# A nanobody interface on phosphoglycerate mutase

The surface covered by this nanobody is a patchwork of helices and loops, with aromatic, aliphatic, polar and charged side chains. It belongs to the 2,3-diphosphoglycerate-dependent phosphoglycerate mutase of Tissierellia, and the sequence may represent one domain of the protein.

Target: MCRLILIRHEMSVGNLTHTFAGKEVKLATIGKLRTKNTRREFNKLKLKNPIFIASEYKRAQETAKYVLQKKYYEKLRVTKYVNEIDFGDLVGRTFKENIEHYGESLNEWMLGPDRTAPPSGESFQNAFKRVKIFLDKIKLYEGDIVVFTHEGFIQLVLGYENKKIKTQKIKNGKIKIVNIR

Starting nanobody: QVQLQESGGGLVQAGGSLKLSCTASGLPDYVGAMGWFRQIARKKREFVASINLETGDTNYLDSVKGRFIISRDDAKNTLYLQMNSLKPEDTAVYYCAAFLSFGSDNSPFAINYWGQGTQVTVSS

Predicted structure:
């Protein structure tokens, strides 16, 4: 049986500045400190044949660095399939700056992000396609898949069976466990 | 359960003012902004104004900028839209909305909760 263990990265500089954060945005100082709480909760888990995965985003990999024992971190695999929802050209700006820059052209996306992508980004339907690829790759694994990832990805996984993103708060550093059948 | 209840709509002459209210209950902590959309007859809903619940930053549709003022009373969980210098083109159903943070590394921008709407009619 495959047990999927999803860990949202700790607080990033992008969280503090309220910007759409790109791949290179790092943990904030407070986020680094809070990883010890995440590590404590993670160490309560009894892992079976664990595989460790992180998104391509630096903040997810930094969270893995502070949470995992060195022997596990050295085996960390990186994949685009567990990345945060891609916000494309909105990256680098706050919501206010994007409204000022794009104006009414963002209206369609704000009303229907399920089918409409931000410029150069992905809709939720597009993101579900890569979630499917990821879940198909792991579903026959006998053991634990530990993933350092993002709130959007976790929400997509939780909503996958209904093909609708699950709007549930996943706090920074939170661990969610999903059994794959 | 999230509930958004609008009030304050009605009939007003061009040049007049109205103040819309939206009382919110059950807002989860992942709601990062609130705002107003409007639906002009036979058109899609369009963004009117928003306020970030953490920073207080406001945003406005260009055509209402300087005439409309969004504000919030945190103690009453109430969102307001003061609409001044109203024009017949402002005639619409106005909806209160809560903006969710998807991938909370980013600013809130996806709408998941809507009020029932309140009609604003501006006579010429």
């Amino acid at each position: 049986m495959c047990r999927l263990i999803l860990i949202r990265h700790e607080m990033s500089v992008g969280n503090l500045t309220h910007t759409f954060a790109g791949k290179e945005v790092k943990l904030a100082t407070i986020g680094k400190l809070r990883t010890k709480n995440t590590r404590r909760e993670f160490n309560k888990l009894k892992l079976k044949n664990p595989i460790f995965i992180a998104s391509e985003y630096k903040r997810a990999q930094e969270t893995a660095k502070y949470v995992l024992q060195k022997k596990y971190y050295e085996k960390l695999r990186v994949t685009k399939y567990v990345n945060e929802i891609d916000f494309g050209d909105l990256v680098g700006r706050t919501f206010k700056e994007n409204i000022e820059h794009y104006g009414e052209s963002l209206n369609e996306w704000m009303l229907g992000p399920d089918r409409t992508a931000p410029p150069s980004g992905e809709s939720f339907q597009n993101a579900f396609k890569r979630v499917k690829i990821f879940l198909d790759k792991i579903k026959l694994y006998e053991g634990d898949i530990v993933v350092f990832t993002h709130e959007g990805f976790i929400q997509l996984v939780l909503g996958y069976e209904n093909k609708k993103i699950k709007t549930q708060k996943i706090k920074n550093g939170k661990i969610k466990i999903v059994n794959i059948r | 359960q999230v509930q958004l209840q609008e009030s304050g709509g009605g009939l007003v002459q061009a040049g007049g003012s109205l103040k819309l209210s939206c009382t919110a209950s059950g807002l989860p902590d992942y709601v990062g902004a609130m705002g107003w959309f409007r639906q002009i007859a036979r058109k899609k809903r369009e963004f009117v104004a928003s306020i970030n619940l953490e920073t207080g930053d406001t945003n406005y549709l260009d055509s209402v900028k300087g005439r409309f003022i969004i504000s919030r009373d945190d103690a009453k969980n109430t969102l307001y839209l003061q609409m001044n210098s109203l024009k017949p083109e402002d005639t619409a159903v106005y909806y209160c909305a809560a903006f969710l943070s998807f991938g909370s590394d980013n600013s809130p921008f996806a709408i998941n909760y809507w009020g029932q709407g309140t009609q604003v009619t501006v006579s010429s």

All structures and effects on binding described here are computed predictions, not laboratory measurements. Residues are numbered sequentially along each chain, without an antibody numbering scheme. Every substitution is in the binder, and each step is compared with the working design, the best one so far.

## The CDR3 loop

Step 1 makes S101G and I111P in CDR3, and is expected to leave affinity about the same. Glycine loosens a backbone and proline restrains it, but neither the starting design nor this variant can be placed reliably on the target, so contacts offer no explanation. The start remains the working design.

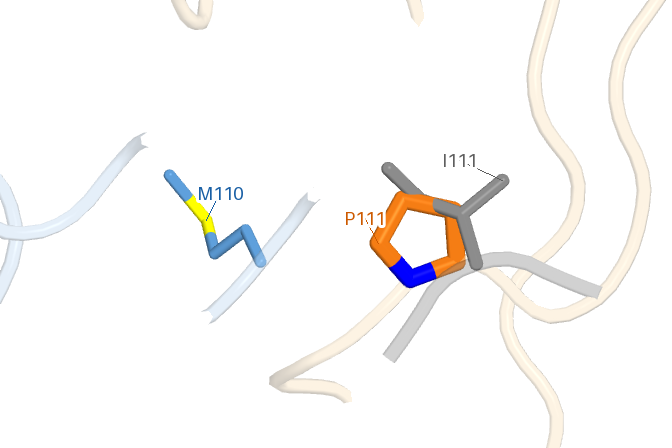
I111P is shown near target M110, with the old side chain gray, the new one orange and the target's residues blue. Throughout, dashed lines are the polar contacts of just the one model drawn; the text follows the consensus of the predictions, so the two can differ.

Step 2 combines F109D and Y113F in CDR3, a pair expected to hurt binding. One exchanges an aromatic ring for a negative charge and the other removes a hydroxyl. The binding position is still uncertain, so no particular contact can be blamed. Both are dropped.

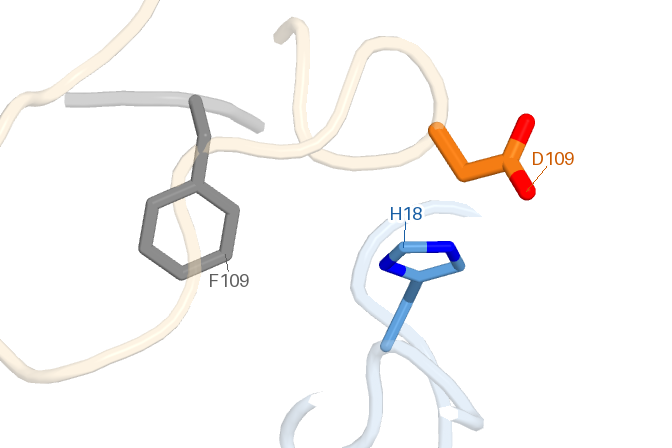
F109D is shown near target H18, with the old binder laid onto the new pose.

Step 3 introduces F102V and F109I, also in CDR3, and is computed to be favorable. A defined pose now emerges, with V102 resting against target F124, I165 and T167, while I109 has no consistent partner. A compact, branched side chain plausibly suits this largely nonpolar patch, although removing either ring could be what lets the loop settle. Both enter the working design.

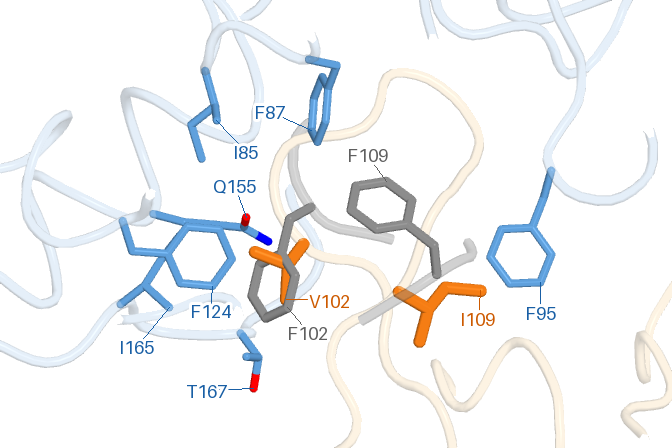
F102V and F109I are shown among target I85, F87, F95, F124, Q155, I165 and T167.

## CDR3 beside the target's aromatic residues

In step 4, P108W alone is computed to make little difference. The proline only grazes target F95, whereas tryptophan packs against it. The added aromatic contact may be offset by losing proline's restraint on the loop. Proline stays.

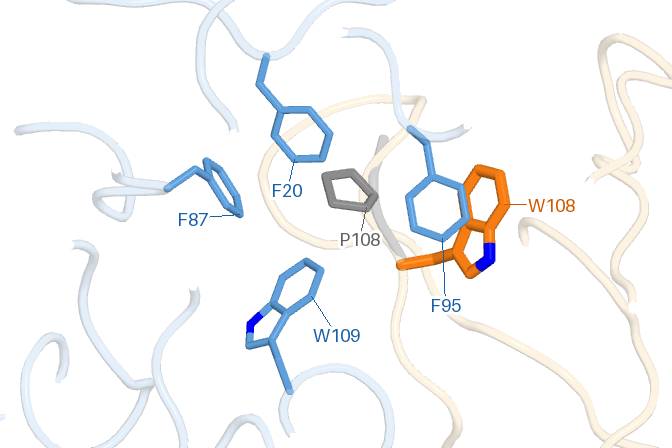
P108W is shown with target F20, F87, F95 and W109.

Step 5 makes N106H, S107W and P108L, which together are expected to be neutral. H106 extends the asparagine's packing on target H18 to T19 and F20. W107 merely brushes target F95, where serine brushed both F20 and F95, and L108 trades a light touch on F95 for one on target F87. The extra bulk brings no predicted return and is not kept.

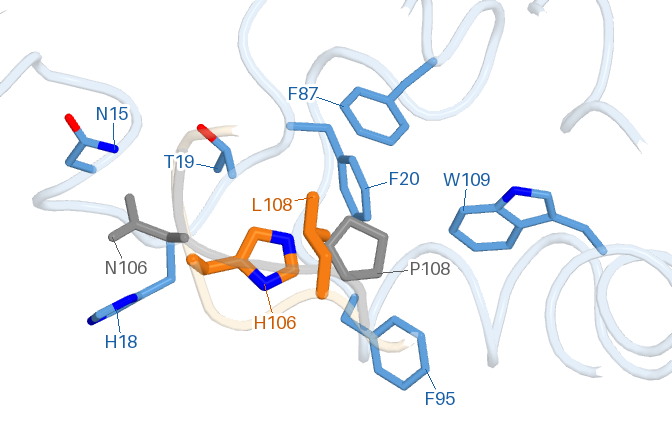
N106H and P108L are shown with target N15, H18, T19, F20, F87, F95 and W109.

Step 6, G103K in the middle of CDR3, is expected to reduce affinity. The glycine backbone forms a hydrogen bond to target Q155, and with lysine the complex no longer has a dependable pose. This suggests that the position has little room for a long, charged side chain, or needs a backbone shape that glycine adopts easily. Glycine is retained.

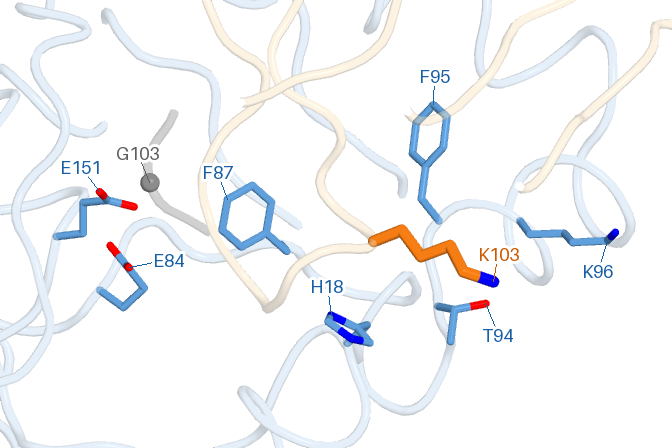
G103K is shown with the variant laid onto the earlier pose, near target H18, E84, F87, T94, F95, K96 and E151.

## CDR1 and CDR3 around the target's loops

Step 7 joins Y30N in CDR1 with I109R and N112E in CDR3, and is expected to enhance affinity. Y30 lay against target T167 and Q168, whereas N30 hydrogen-bonds to the T167 backbone. R109 lightly touches target F87, M110 and P113, where isoleucine had no stable contact. Position 112 shifts from grazing target T167 to grazing K164, a suitable neighbor for glutamate.

These polar matches may outweigh the loss of a backbone hydrogen bond from binder S101 to target Q155, though their separate shares are unknown. All three substitutions are carried forward.

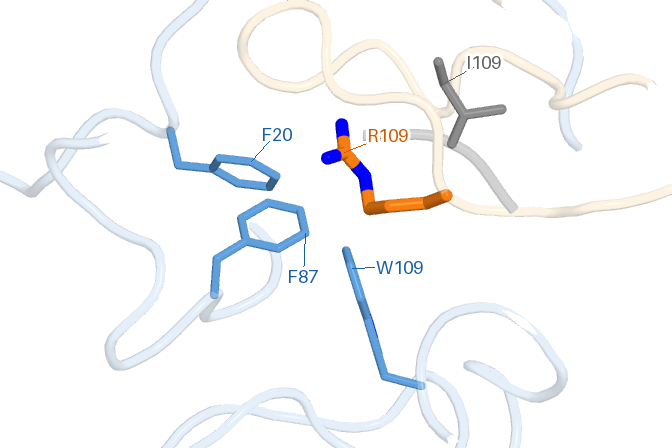
I109R is shown with target F20, F87 and W109.

Step 8 pairs N30D in CDR1 with D105L in CDR3 and is computed to be unfavorable. Aspartate lacks asparagine's hydrogen-bond donor, and D30 only skims target T167 and Q168. L105 gains packing on target F20 but gives up the hydrogen bond from D105 to target N15. Either lost bond could account for the result, and the pair is discarded.

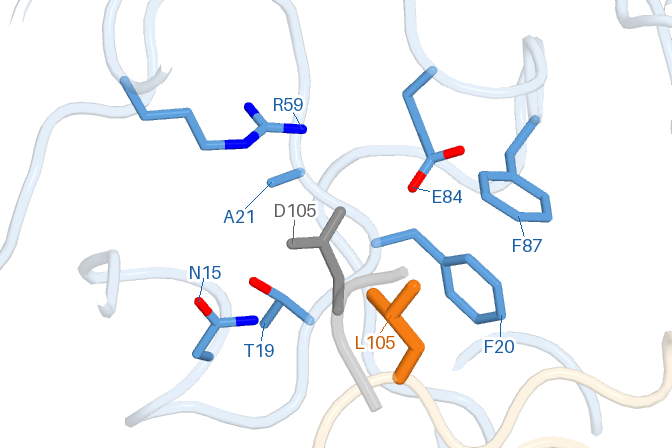
D105L is shown with target N15, T19, F20, A21, R59, E84 and F87.

In step 9, D29Q in CDR1 with L100K and P108L in CDR3 is expected to hurt binding. Position 29 has no lasting contact in either form. K100 packs on target T167 as leucine did, and L108 moves from proline's contact with target F95 onto F87, W109 and F124. That packing looks suitable, so the contacts do not explain the decline. None is adopted.

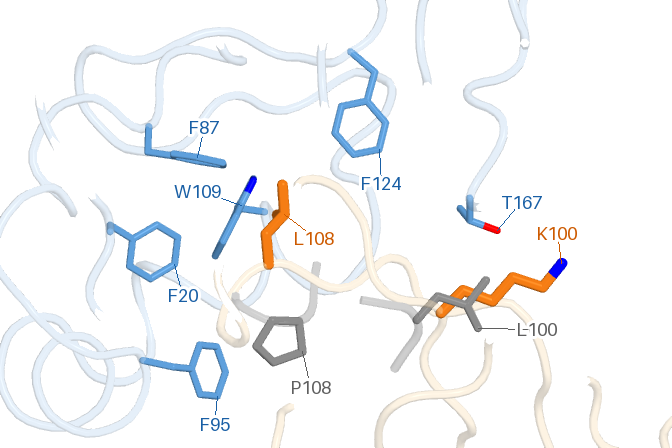
P108L and L100K are shown with target F20, F87, F95, W109, F124 and T167.

Step 10 makes N106K and E112Q in CDR3, with an expected reduction in affinity. K106 leaves the asparagine's contact with target H18 and comes close to the like charge of target K169. Uncharged Q112 loses the light contact with target K164. Both substitutions plausibly fit these lysines less well, even though binder R109 gains packing on target F20. The working design is unchanged.

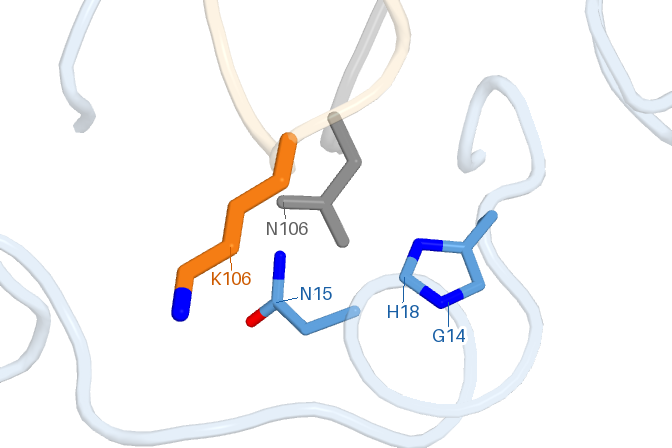
N106K is shown with target G14, N15 and H18.

## CDR2 and CDR3 at the target's helices and loops

Step 11 combines S50T in CDR2 with D105Y and N106M in CDR3, and is computed to be unfavorable. Position 50 grazes target F95 before and after. Y105 exchanges the hydrogen bond to target N15 for packing on F20 and F87, while M106 leaves target H18 and just reaches F95. Binder R109 gains packing on target F124 but sits near the positive K164. As in step 8, nonpolar contact at 105 may be a poor trade for the aspartate. The set is rejected.

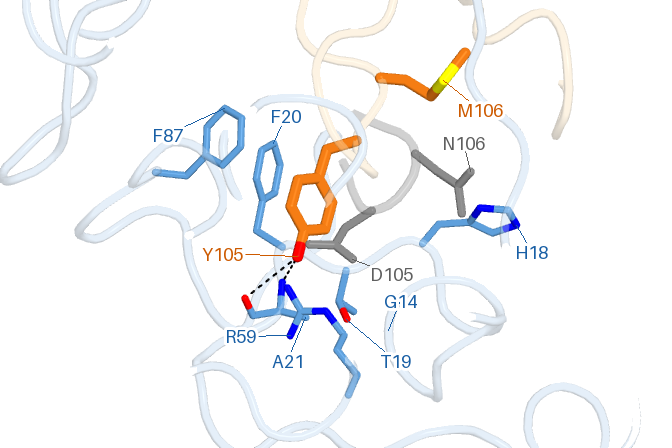
D105Y and N106M are shown with target G14, H18, T19, F20, A21, R59 and F87.

Step 12, T58Y in CDR2 plus L100Y in CDR3, is expected to hurt binding. T58 makes a backbone hydrogen bond with target K96, which dwindles to a light touch with tyrosine. Y100 keeps leucine's packing on target T167. The lost bond is the more visible cost, perhaps because the ring displaces the backbone, but neither substitution is tested alone. Both are dropped.

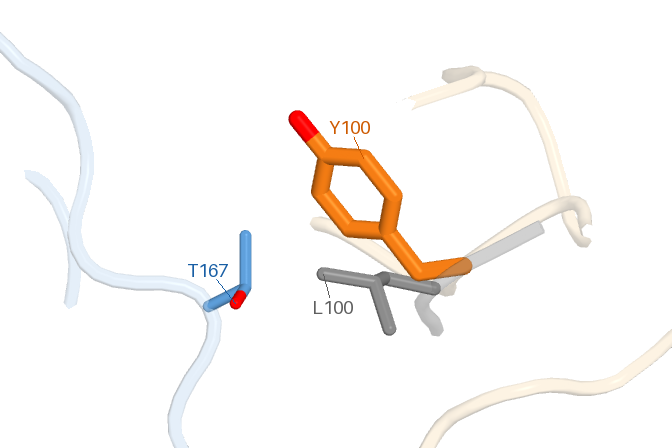
L100Y is shown beside target T167.

Step 13 makes L100F, S104G and R109K in CDR3, and is expected to leave affinity essentially level. F100 still packs on target T167. G104 replaces serine's packing on target F87 with backbone hydrogen bonding to target R8 and E151, while K109 loses arginine's light contacts. Gains and losses may cancel, and the working design stands.

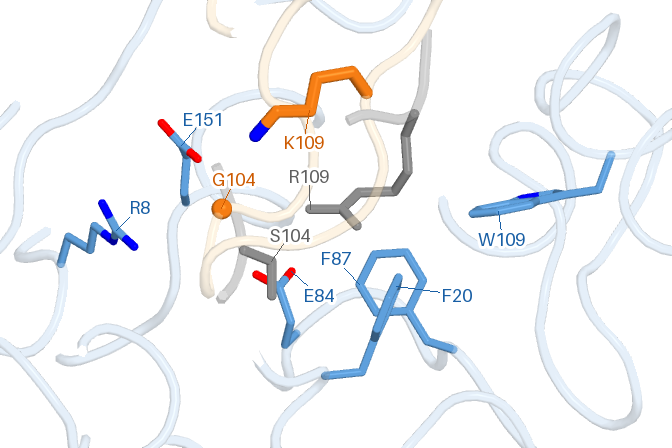
S104G and R109K are shown with target R8, F20, E84, F87, W109 and E151.

In step 14, S104Y by itself is computed to be unfavorable. Serine packs on target F87, but tyrosine loses that contact and only brushes target N15 and T19. Since glycine was tolerated in the previous combination, the likely requirement here is small size. Serine stays.

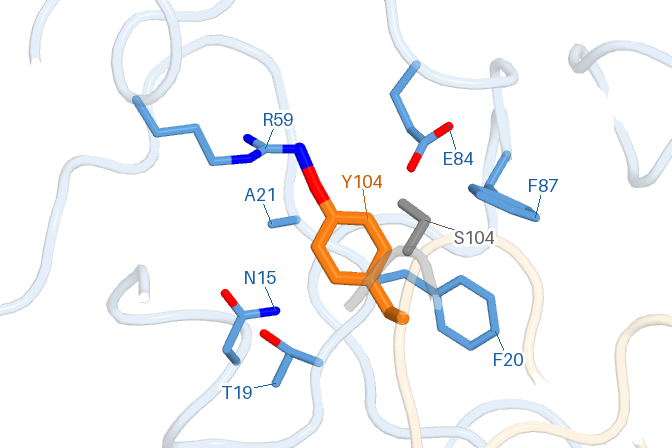
S104Y is shown with target N15, T19, F20, A21, R59, E84 and F87.

Step 15, the single CDR3 substitution N106G, is expected to help binding. Glycine gives up the packing on target H18 and scarcely touches F95. Nearby, binder S107 now packs on target F87, while binder P108 loses its packing on F95. The benefit probably comes from letting the loop reseat, a freedom that histidine, lysine and methionine would not offer. G106 joins the working design.

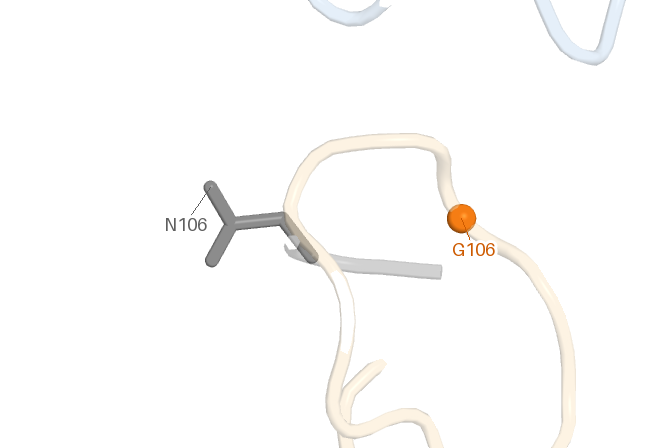
N106G is shown with the old binder laid onto the new pose and no target residue close enough to be drawn.

Step 16 pairs D57E in CDR2 with S101G in CDR3 and is expected to enhance affinity. Neither old residue has a persistent contact. The longer E57 just reaches target F95 and K96, whose charge complements it, and G101 brushes target T167. Binder N30 gains packing on T167, while binder R45 and P108 lose theirs on target L111 and W109, respectively. A small adjustment of the pose may be responsible, but these light contacts do not settle the cause. Both substitutions are kept.

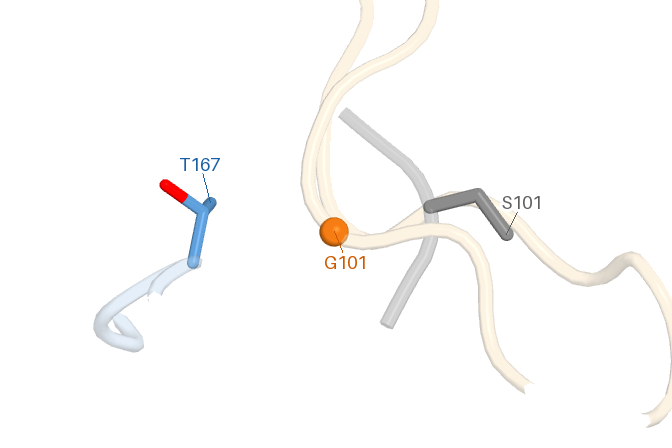
S101G is shown beside target T167.

## The assembled interface

The best design carries Y30N, D57E, S101G, F102V, N106G, F109R and N112E. It is predicted to bind far better than the start, and its modelled interface is confident.

Final nanobody: QVQLQESGGGLVQAGGSLKLSCTASGLPDNVGAMGWFRQIARKKREFVASINLETGETNYLDSVKGRFIISRDDAKNTLYLQMNSLKPEDTAVYYCAAFLGVGSDGSPRAIEYWGQGTQVTVSS

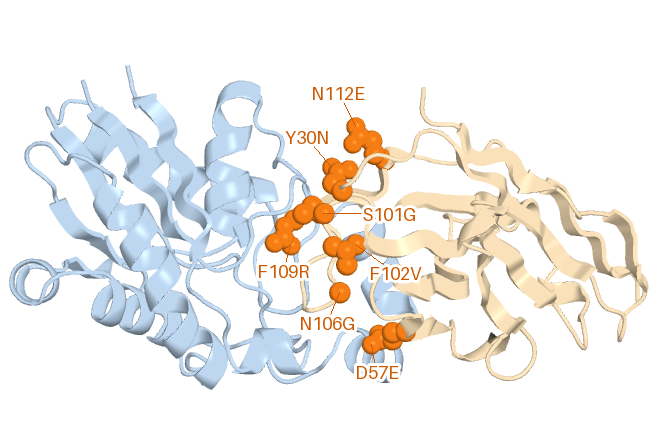
The whole final complex is shown with the target pale blue, the binder pale orange and side chains that differ from the start as orange spheres.

The predictions favor a CDR3 with small residues through its middle: glycine at 101, 103 and 106, valine at 102 and serine at 104. In the final model, binder S104 hydrogen-bonds to target N15 and, through backbone, to H18. Binder D105 now rests on target F20, and S107 on F20, F87 and W109, so small polar residues cover much of this aromatic patch.

Around the target's K164 to K169 loop, the predictions favor matched hydrogen bonds and charges. Binder N30 hydrogen-bonds to target T167, against which binder L100 packs. Binder E112 and E54 form salt bridges with target K164 and K169, respectively. The long arginine at binder 109 packs on target F124 and I165 and hydrogen-bonds to Q155.

CDR2 and the framework hold the helices. Binder T58 keeps its backbone bond to target K96, and N59 packs on target F95 and K96. Binder F37 and W114 cover target L111, F47 lies on target M110, and R45 and F47 make backbone bonds to target N107. Binder K44 and K65 pair with target E108 and E100, respectively, while binder E46 near target E104 remains an untested charge mismatch.

The clearest things to avoid are lysine at 103 and tyrosine at 104, each computed to be unfavorable alone. Combined substitutions also caution against positive charge near the target's lysines, and against giving up hydrogen bonds at 30, 58 or 105 for a charge or extra bulk. Overall, the predictions favor a compact, adaptable loop with well-matched polar partners over larger hydrophobic side chains.